The target is a thioesterase domain-containing protein, and the sequence shown may be one domain of it.

Target sequence: MSDSFLTILPQLAAGAAHTGALGFAFDGLHDGEPRIRVPWREDLVGDPDSGVFAGGLVTTLLDHIGGLAVWTALDAYQPIATVDLRVDYMRAARPHRDLLAQGVCYRMTHTIAFVRAWAFEDDPSDPVAAAQSAYIFNPSRERLAGEAA

Starting binder sequence: GELEEFYEIMMEMLEFFEEILEKLIEKFEEKGKTDSPVYYFLKFLLSQVEMIRDVLEELYDGGDDDDLEMLLAKVFRFIARHFGHLLAYLFHQ

Here is the predicted structure of the unmutated complex.
Amino acid sequence: MSDSFLTILPQLAAGAAHTGALGFAFDGLHDGEPRIRVPWREDLVGDPDSGVFAGGLVTTLLDHIGGLAVWTALDAYQPIATVDLRVDYMRAARPHRDLLAQGVCYRMTHTIAFVRAWAFEDDPSDPVAAAQSAYIFNPSRERLAGEAA
Amino acid sequence: GELEEFYEIMMEMLEFFEEILEKLIEKFEEKGKTDSPVYYFLKFLLSQVEMIRDVLEELYDGGDDDDLEMLLAKVFRFIARHFGHLLAYLFHQ
Repeated sequence: MSDSFLTILPQLAAGAAHTGALGFAFDGLHDGEPRIRVPWREDLVGDPDSGVFAGGLVTTLLDHIGGLAVWTALDAYQPIATVDLRVDYMRAARPHRDLLAQGVCYRMTHTIAFVRAWAFEDDPSDPVAAAQSAYIFNPSRERLAGEAA
Repeated sequence: GELEEFYEIMMEMLEFFEEILEKLIEKFEEKGKTDSPVYYFLKFLLSQVEMIRDVLEELYDGGDDDDLEMLLAKVFRFIARHFGHLLAYLFHQ
């Protein structure tokens, strides 16, 4: 992994303007795969009496970790777009706990990247939710690389 | 053939979707609501649509029928997912 990409990972994990208020923080690479942490906050809870994260937050997190996994596999930032996101919700998140996500880009074509991701508090083998997703990236990467050379 | 017809239909639907997004964005800009999370989401979604169109055109022109067919199917679901949300914004504005 290039040093220039490692430097921008925390910023990429934090997200864009439309997600910036959610508090996504880079939580390192685990066996080369990225993690994001969402510190627990009362304003991110669906039911304030329960202390449990809203389902929409979990979906947004799984989409964003998937994008980060694609950038990690590319070893660079470039624009990408989500074209498929299928989420299995297995249980409610535990109350008053940070939420983690990990994503793995497991296959790429010329223009489409496929990701598996999990949201969990501690153990990725006990997830709150899991996703299978697809992202497109620049099909002219070869031309851009040729221009740089 | 059937792939070419599907491609043309999806490109027309994406153009329509893009026009709706542009109109909604213009309304937020006219009202000075450019610090809104909704405004940022609309801008983000427009950039996504533009990228999808560019990739579809490249795949079509390049003759990459396998990736084109796969992406067209996903684009149909993408449009369907967001269409109801855009109609609600349009009627509210």

Every structure here is modelled, and every effect on binding is a computational verdict drawn from how a structure prediction model scored the interface; nothing was measured.

## Proline at position 58

What is the effect of E58P on predicted binding to the target? Negative. The starting design is the parent sequence here, and it stays so. Its Glu58, on the binder's second helix, rests against the target's Pro139 and forms a salt bridge with the target's Arg143. With proline there, the model settles on no clear placement, so no new contacts can be read. A likely reason is charge: proline has none to offer Arg143, and it also fits poorly inside a helix.

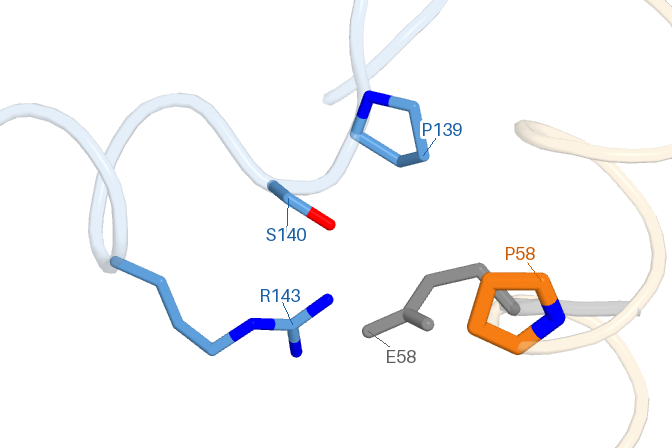
E58P laid onto the parent's pose, with the old side chain in gray, the new one in orange and the target's Pro139, Ser140 and Arg143 in blue. In every panel, a dashed line is a polar contact in that particular model; the text follows the consensus of the predictions, so the two can differ.

## Valine at position 48

Categorise Q48V by its predicted effect: affinity-enhancing, affinity-reducing or affinity-neutral. Affinity-reducing, so the parent sequence is unchanged. Gln48 lies on helix 2 and touches Ala81, on a strand of the target. The valine variant gives no dependable docked arrangement, which leaves its contacts unknown. Valine is smaller than glutamine and cannot hydrogen bond through its side chain, and the loss of that polar character may be what counts.

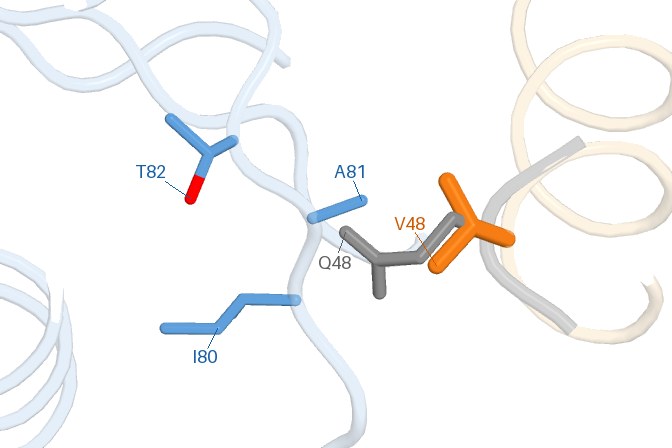
Q48V beside the target's Ile80, Ala81 and Thr82.

## Three replacements at 44, 59 and 67

Claim: a variant carrying F44P, L59F and D67Q together is a better predicted binder than the parent sequence. Agree or disagree? Disagree; it is predicted to bind worse, and it is set aside. In the parent, Phe44 and Leu59 on helix 2 pack against the target's His18 and Thr111, while Asp67 on helix 3 hydrogen bonds to the target's Thr109. The model cannot place the variant reliably. Proline in a helix, a bulkier aromatic and the loss of a negative charge could each contribute, but nothing here separates them.

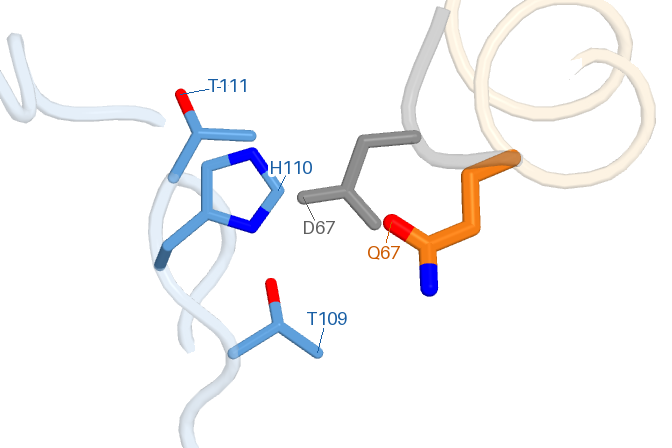
D67Q beside the target's Thr109, His110 and Thr111.

## Three replacements at 40, 48 and 51

If Y40S, Q48W and M51W were made together, would predicted binding to the target suffer? Yes, it is expected to suffer, and the parent sequence stays in place. All three positions are on helix 2. Tyr40 packs on the target's Ala17 and His18, Gln48 on Ala81, and Met51 on a largely apolar patch of Pro79, Ile80, Ile136 and Phe137. No trustworthy pose emerges for the variant. Two bulky tryptophans may be hard to fit where smaller side chains sat, though the blame cannot be divided among the three.

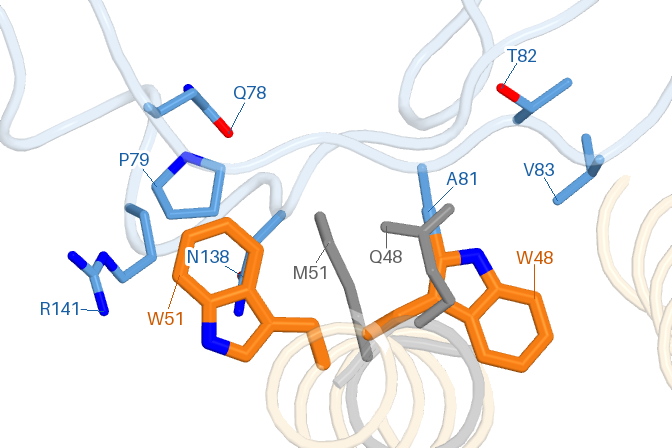
M51W and Q48W beside the target's Gln78, Pro79, Ala81, Thr82, Val83, Asn138 and Arg141.

## Glutamate at position 31

Would the K31E variant be preferred over the parent sequence for engaging the target? No; neither is predicted to bind better, and the parent is kept. Lys31 is on helix 1 and has no lasting contact with the target, and neither does its glutamate successor. That probably explains why even a reversal of charge matters so little. The one change noted elsewhere is that the binder's Lys74 now comes close to the target's Arg86, two like charges, without a visible penalty in the prediction.

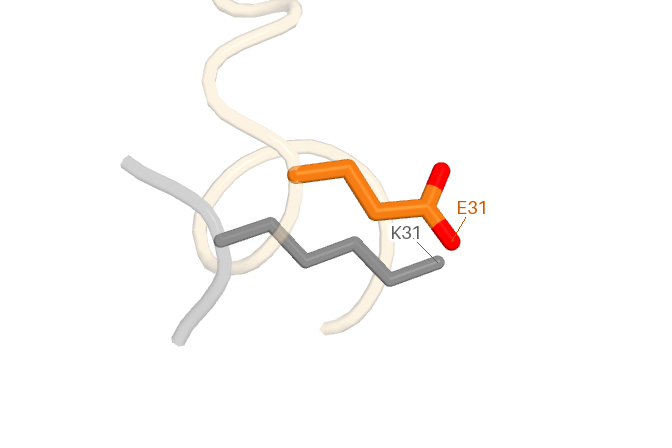
K31E, with no target residue close enough to be drawn.

## Glycine at position 48

What is the effect of Q48G on predicted binding? Negative. The parent sequence carries on with Gln48 and its contact with the target's Ala81. Glycine has no side chain to make such a contact, and the model offers no firm arrangement for the variant. Like valine at this position, glycine gives up glutamine's polar reach, which is the likeliest common thread.

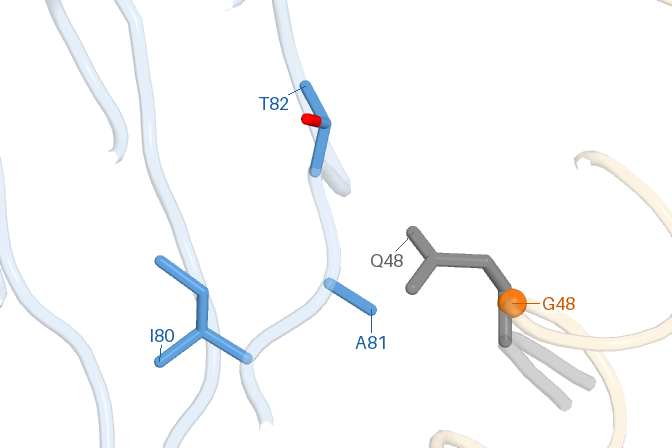
Q48G beside the target's Ile80, Ala81 and Thr82.

## Lysine at position 71

Categorise L71K by its predicted effect: affinity-enhancing, affinity-reducing or affinity-neutral. Affinity-reducing, and by a large margin, so the parent is retained. Leu71, on helix 3, packs against Val83 and Ile136, two apolar residues on the target's strands. Once it becomes lysine, the predicted docking is no longer dependable. The probable cause is polarity: a charged side chain is a poor partner for an apolar surface.

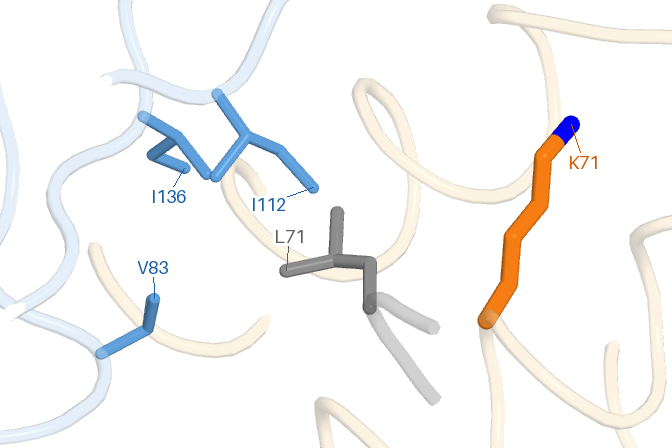
L71K laid onto the parent's pose, beside the target's Val83, Ile112 and Ile136.

## Three replacements at 58, 59 and 67

Claim: the variant combining E58K, L59Y and D67T is a better predicted binder than the parent sequence. Agree or disagree? Disagree; the model expects it to bind worse, and it goes no further. The parent's Glu58 pairs with the target's Arg143, its Leu59 packs on Thr111, and its Asp67 hydrogen bonds to Thr109. The variant has no clear pose to compare. Lysine would set like charge against Arg143, a plausible problem, but the other two replacements may matter just as much.

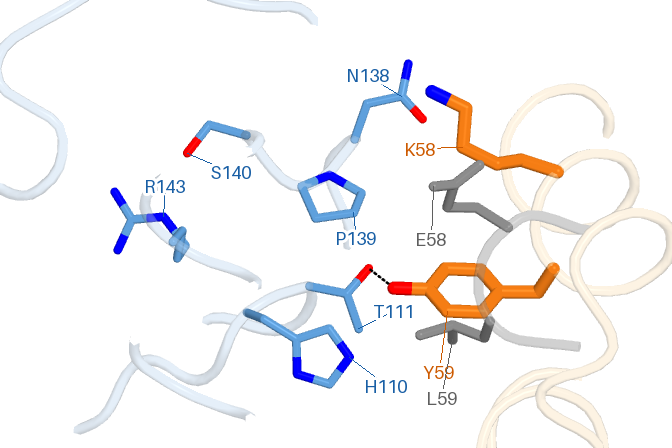
E58K and L59Y beside the target's His110, Thr111, Asn138, Pro139, Ser140 and Arg143.

## Three replacements at 40, 44 and 47

If Y40H, F44N and S47Y were made together, would predicted binding suffer? No, it is predicted to improve, and this variant becomes the new parent sequence. His40 still packs on the target's His18 but no longer on Ala17, and Asn44 loses Phe44's contact with His18. Tyr47, where serine had no steady contact, packs on Ala81 and its side chain hydrogen bonds to the backbone of Ile80. Elsewhere, the binder's Arg81 gains a salt bridge with the target's Asp84, while Gln48 and Lys74 lose packing on Ala81 and Asp84 respectively. The new tyrosine contacts may help, but the three replacements were never tried apart.

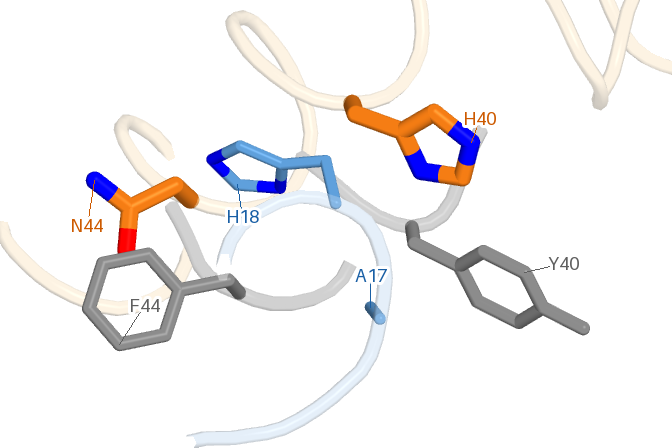
Y40H and F44N beside the target's Ala17 and His18.

## Leucine at position 51

Would the M51L variant be preferred over the parent sequence for engaging the target? No, the parent is predicted to bind better, and it remains. There, Met51 packs on the target's Ala81, Ile136 and Phe137. Leu51 reaches Pro79, Ile80 and Ile136 instead. Around it, Gln48 regains packing on Ala81, but Tyr47 loses its hydrogen bond to the backbone of Ile80, Leu59 its packing on Thr111, and Asp67 its hydrogen bond to Thr109. Both side chains are apolar, so the difference may come from size and shape, with several neighbors losing their hold.

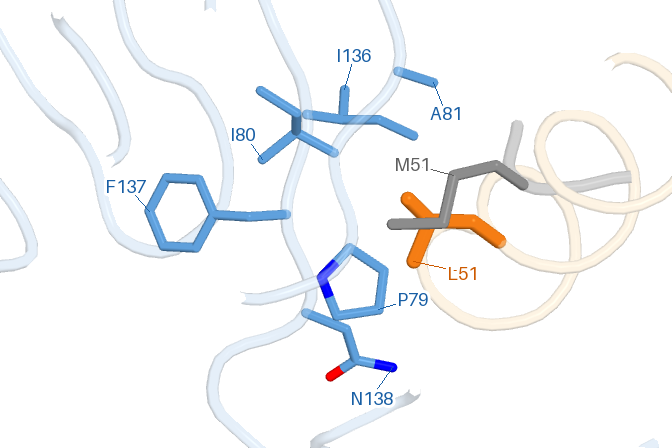
M51L beside the target's Pro79, Ile80, Ala81, Ile136, Phe137 and Asn138.

## Arginine at position 48

What is the effect of Q48R on predicted binding? Positive. The arginine variant takes over as the parent sequence. In the previous parent, Gln48 only grazes the target's Ala81 and Thr82. Arg48 packs on Ala81, and its side chain hydrogen bonds to the backbone of Thr82. Arginine is longer than glutamine and still polar, which probably lets it do both; valine and glycine, tried here earlier, have no side chain able to form such a bond.

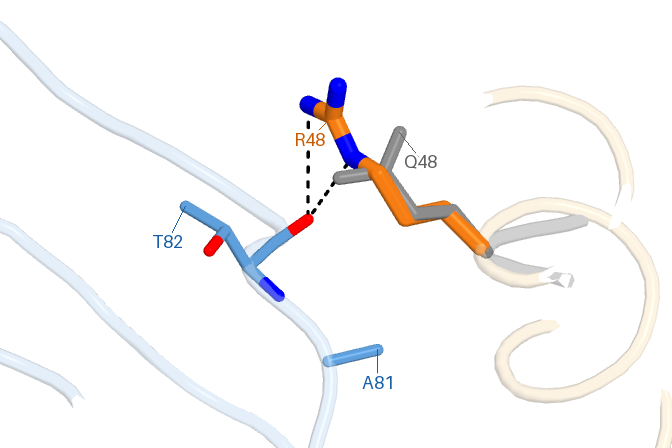
Q48R beside the target's Ala81 and Thr82.

## Three replacements at 48, 64 and 71

Categorise the combination of R48L, D64Y and L71F by its predicted effect: affinity-enhancing, affinity-reducing or affinity-neutral. Affinity-reducing, and strongly so; the parent sequence holds its place. The combination takes away Arg48, with its hydrogen bond to the backbone of the target's Thr82, and Leu71, with its packing on Val83 and Ile136. Asp64, in a binder loop, has only a faint contact with the target's His110. The variant's pose is too uncertain to read. Losing a polar group at 48 and adding aromatic bulk at 71 are both plausible causes, and the trial does not choose between them.

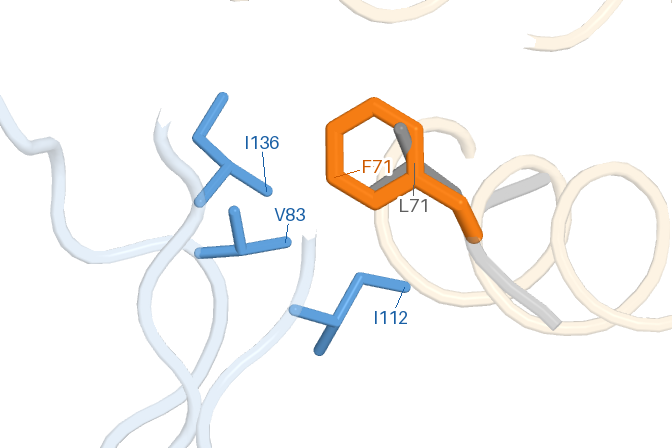
L71F beside the target's Val83, Ile112 and Ile136.

## Leucine at position 74

Claim: the K74L variant is a better predicted binder than the parent sequence. Agree or disagree? Agree, it is predicted to bind better, and it becomes the parent. Lys74, on helix 3, packs on the target's Val83, Phe114 and Ala134 and forms a salt bridge with Asp84. Leu74 gives up that salt bridge and packs on Asp84, Ile112 and Ala134. The inference is that an apolar side chain suits this mostly apolar stretch of strand better than a charged one, even at the price of a charge pair.

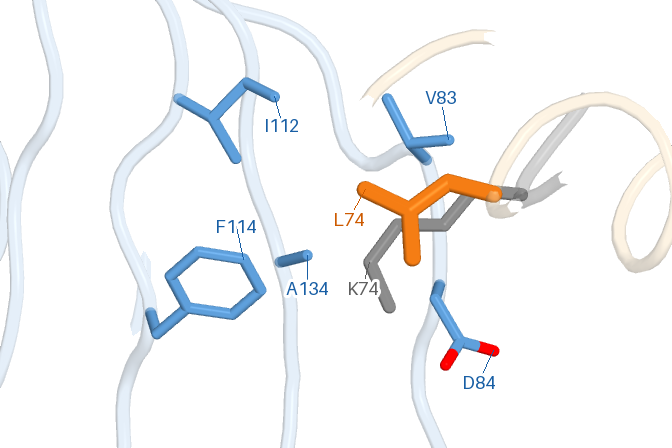
K74L beside the target's Val83, Asp84, Ile112, Phe114 and Ala134.

## Alanine at position 74

If L74A were made, would predicted binding to the target suffer? Yes, it is predicted to weaken, so Leu74 stays in the parent sequence. Leucine's packing on the target's Asp84, Ile112 and Ala134 gives way to a single contact, between Ala74 and Val83. Alanine is apolar too, so size is the likely difference: it is too small to fill the same space.

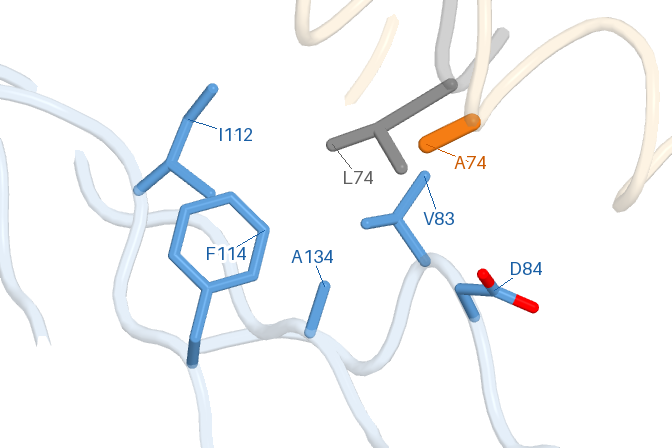
L74A beside the target's Val83, Asp84, Ile112, Phe114 and Ala134.

## Lysine at position 26

Would the E26K variant be preferred over the parent sequence for engaging the target? No; the two are predicted to bind about equally, and the parent is kept. Position 26 is on helix 1, and neither glutamate nor lysine makes a steady contact with the target there. With nothing nearby to attract or repel, the swapped charge would be expected to count for little.

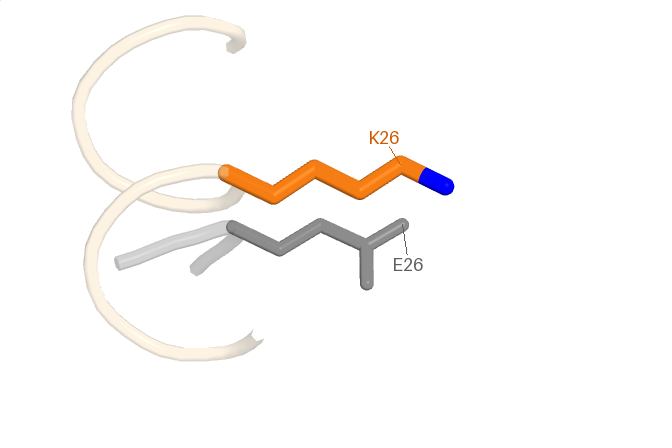
E26K, with no target residue close enough to be drawn.

## Leucine at position 78

What is the effect of F78L on predicted binding? Negative. The parent sequence keeps Phe78, which sits on helix 3 and packs on the target's Val83. Leu78 hardly reaches that valine, and extra packing of the binder's Arg48 on Thr82 does not make up for it in the prediction. Leucine is apolar but smaller than phenylalanine, so lost bulk is the simplest explanation.

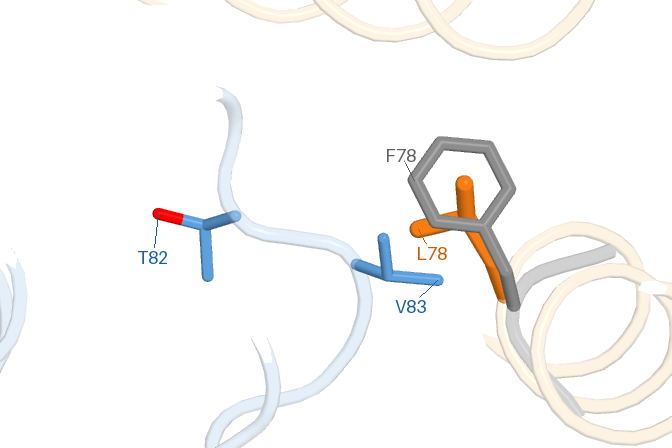
F78L beside the target's Thr82 and Val83.

## Arginine at position 31

Categorise K31R by its predicted effect: affinity-enhancing, affinity-reducing or affinity-neutral. Affinity-neutral, and the parent sequence stands. Lysine and arginine are both positively charged, and neither has a steady contact with the target from this place on helix 1. Glutamate made no predicted difference here either, which suggests the position lies outside the interface.

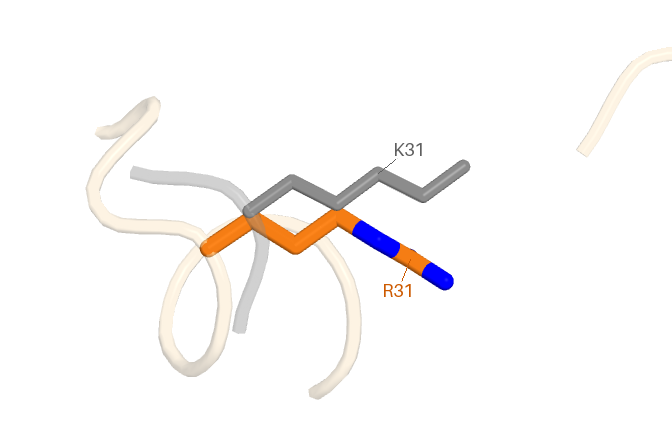
K31R, with no target residue close enough to be drawn.

## The final design

The best design overall is the K74L variant, which also carries Y40H, F44N, S47Y and Q48R. It is predicted to bind far better than the starting design.

Final binder sequence: GELEEFYEIMMEMLEFFEEILEKLIEKFEEKGKTDSPVYHFLKNLLYRVEMIRDVLEELYDGGDDDDLEMLLALVFRFIARHFGHLLAYLFHQ

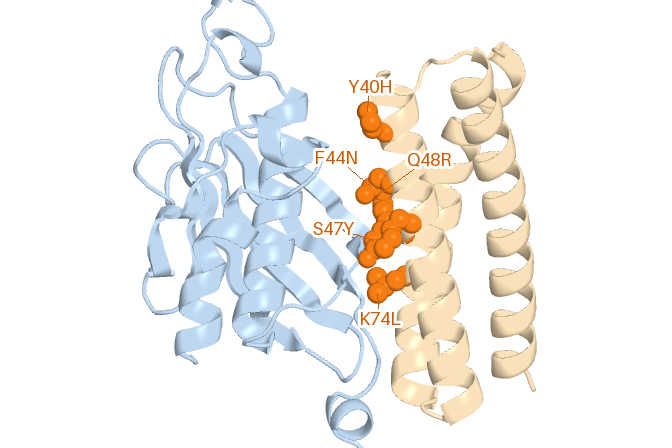
The whole final complex, with the target in pale blue, the binder in pale orange and the side chains that differ from the start as orange spheres.

## What this target wants from a binder

The predictions favor an apolar core spread over two binder helices. On helix 3, position 71 calls for leucine, facing the target's Val83 and Ile136; lysine there is predicted to be very costly, and phenylalanine did badly, though only in company. Position 74 favors leucine over both charged lysine and small alanine, and position 78 favors phenylalanine over leucine. On helix 2, methionine at 51 is preferred to leucine. Ile52, Val55 and Met70 also pack on the target in the final model, but were never varied.

Around that core, the predictions favor polar side chains that can reach the target's backbone. Arginine at 48 is the clearest case, while valine and glycine fall short. Tyrosine at 47 makes a similar bond to Ile80, though it arrived with two other replacements. Asp67 hydrogen bonds to the target's loop at Thr109 to Thr111 and is probably worth keeping, but it was only changed alongside others. The target's Asp84 attracts positive charge, met in the final model by the binder's Arg77 and Arg81.

Glu58 seems better left alone, since proline and, in a combination, lysine both did worse, although its contacts no longer stand out in the final model. The predictions advise against charge facing Val83 and Ile136, and against shrinking the side chains that fill the core. Positions 26 and 31 on helix 1 appear free to vary, with little expected gain from doing so.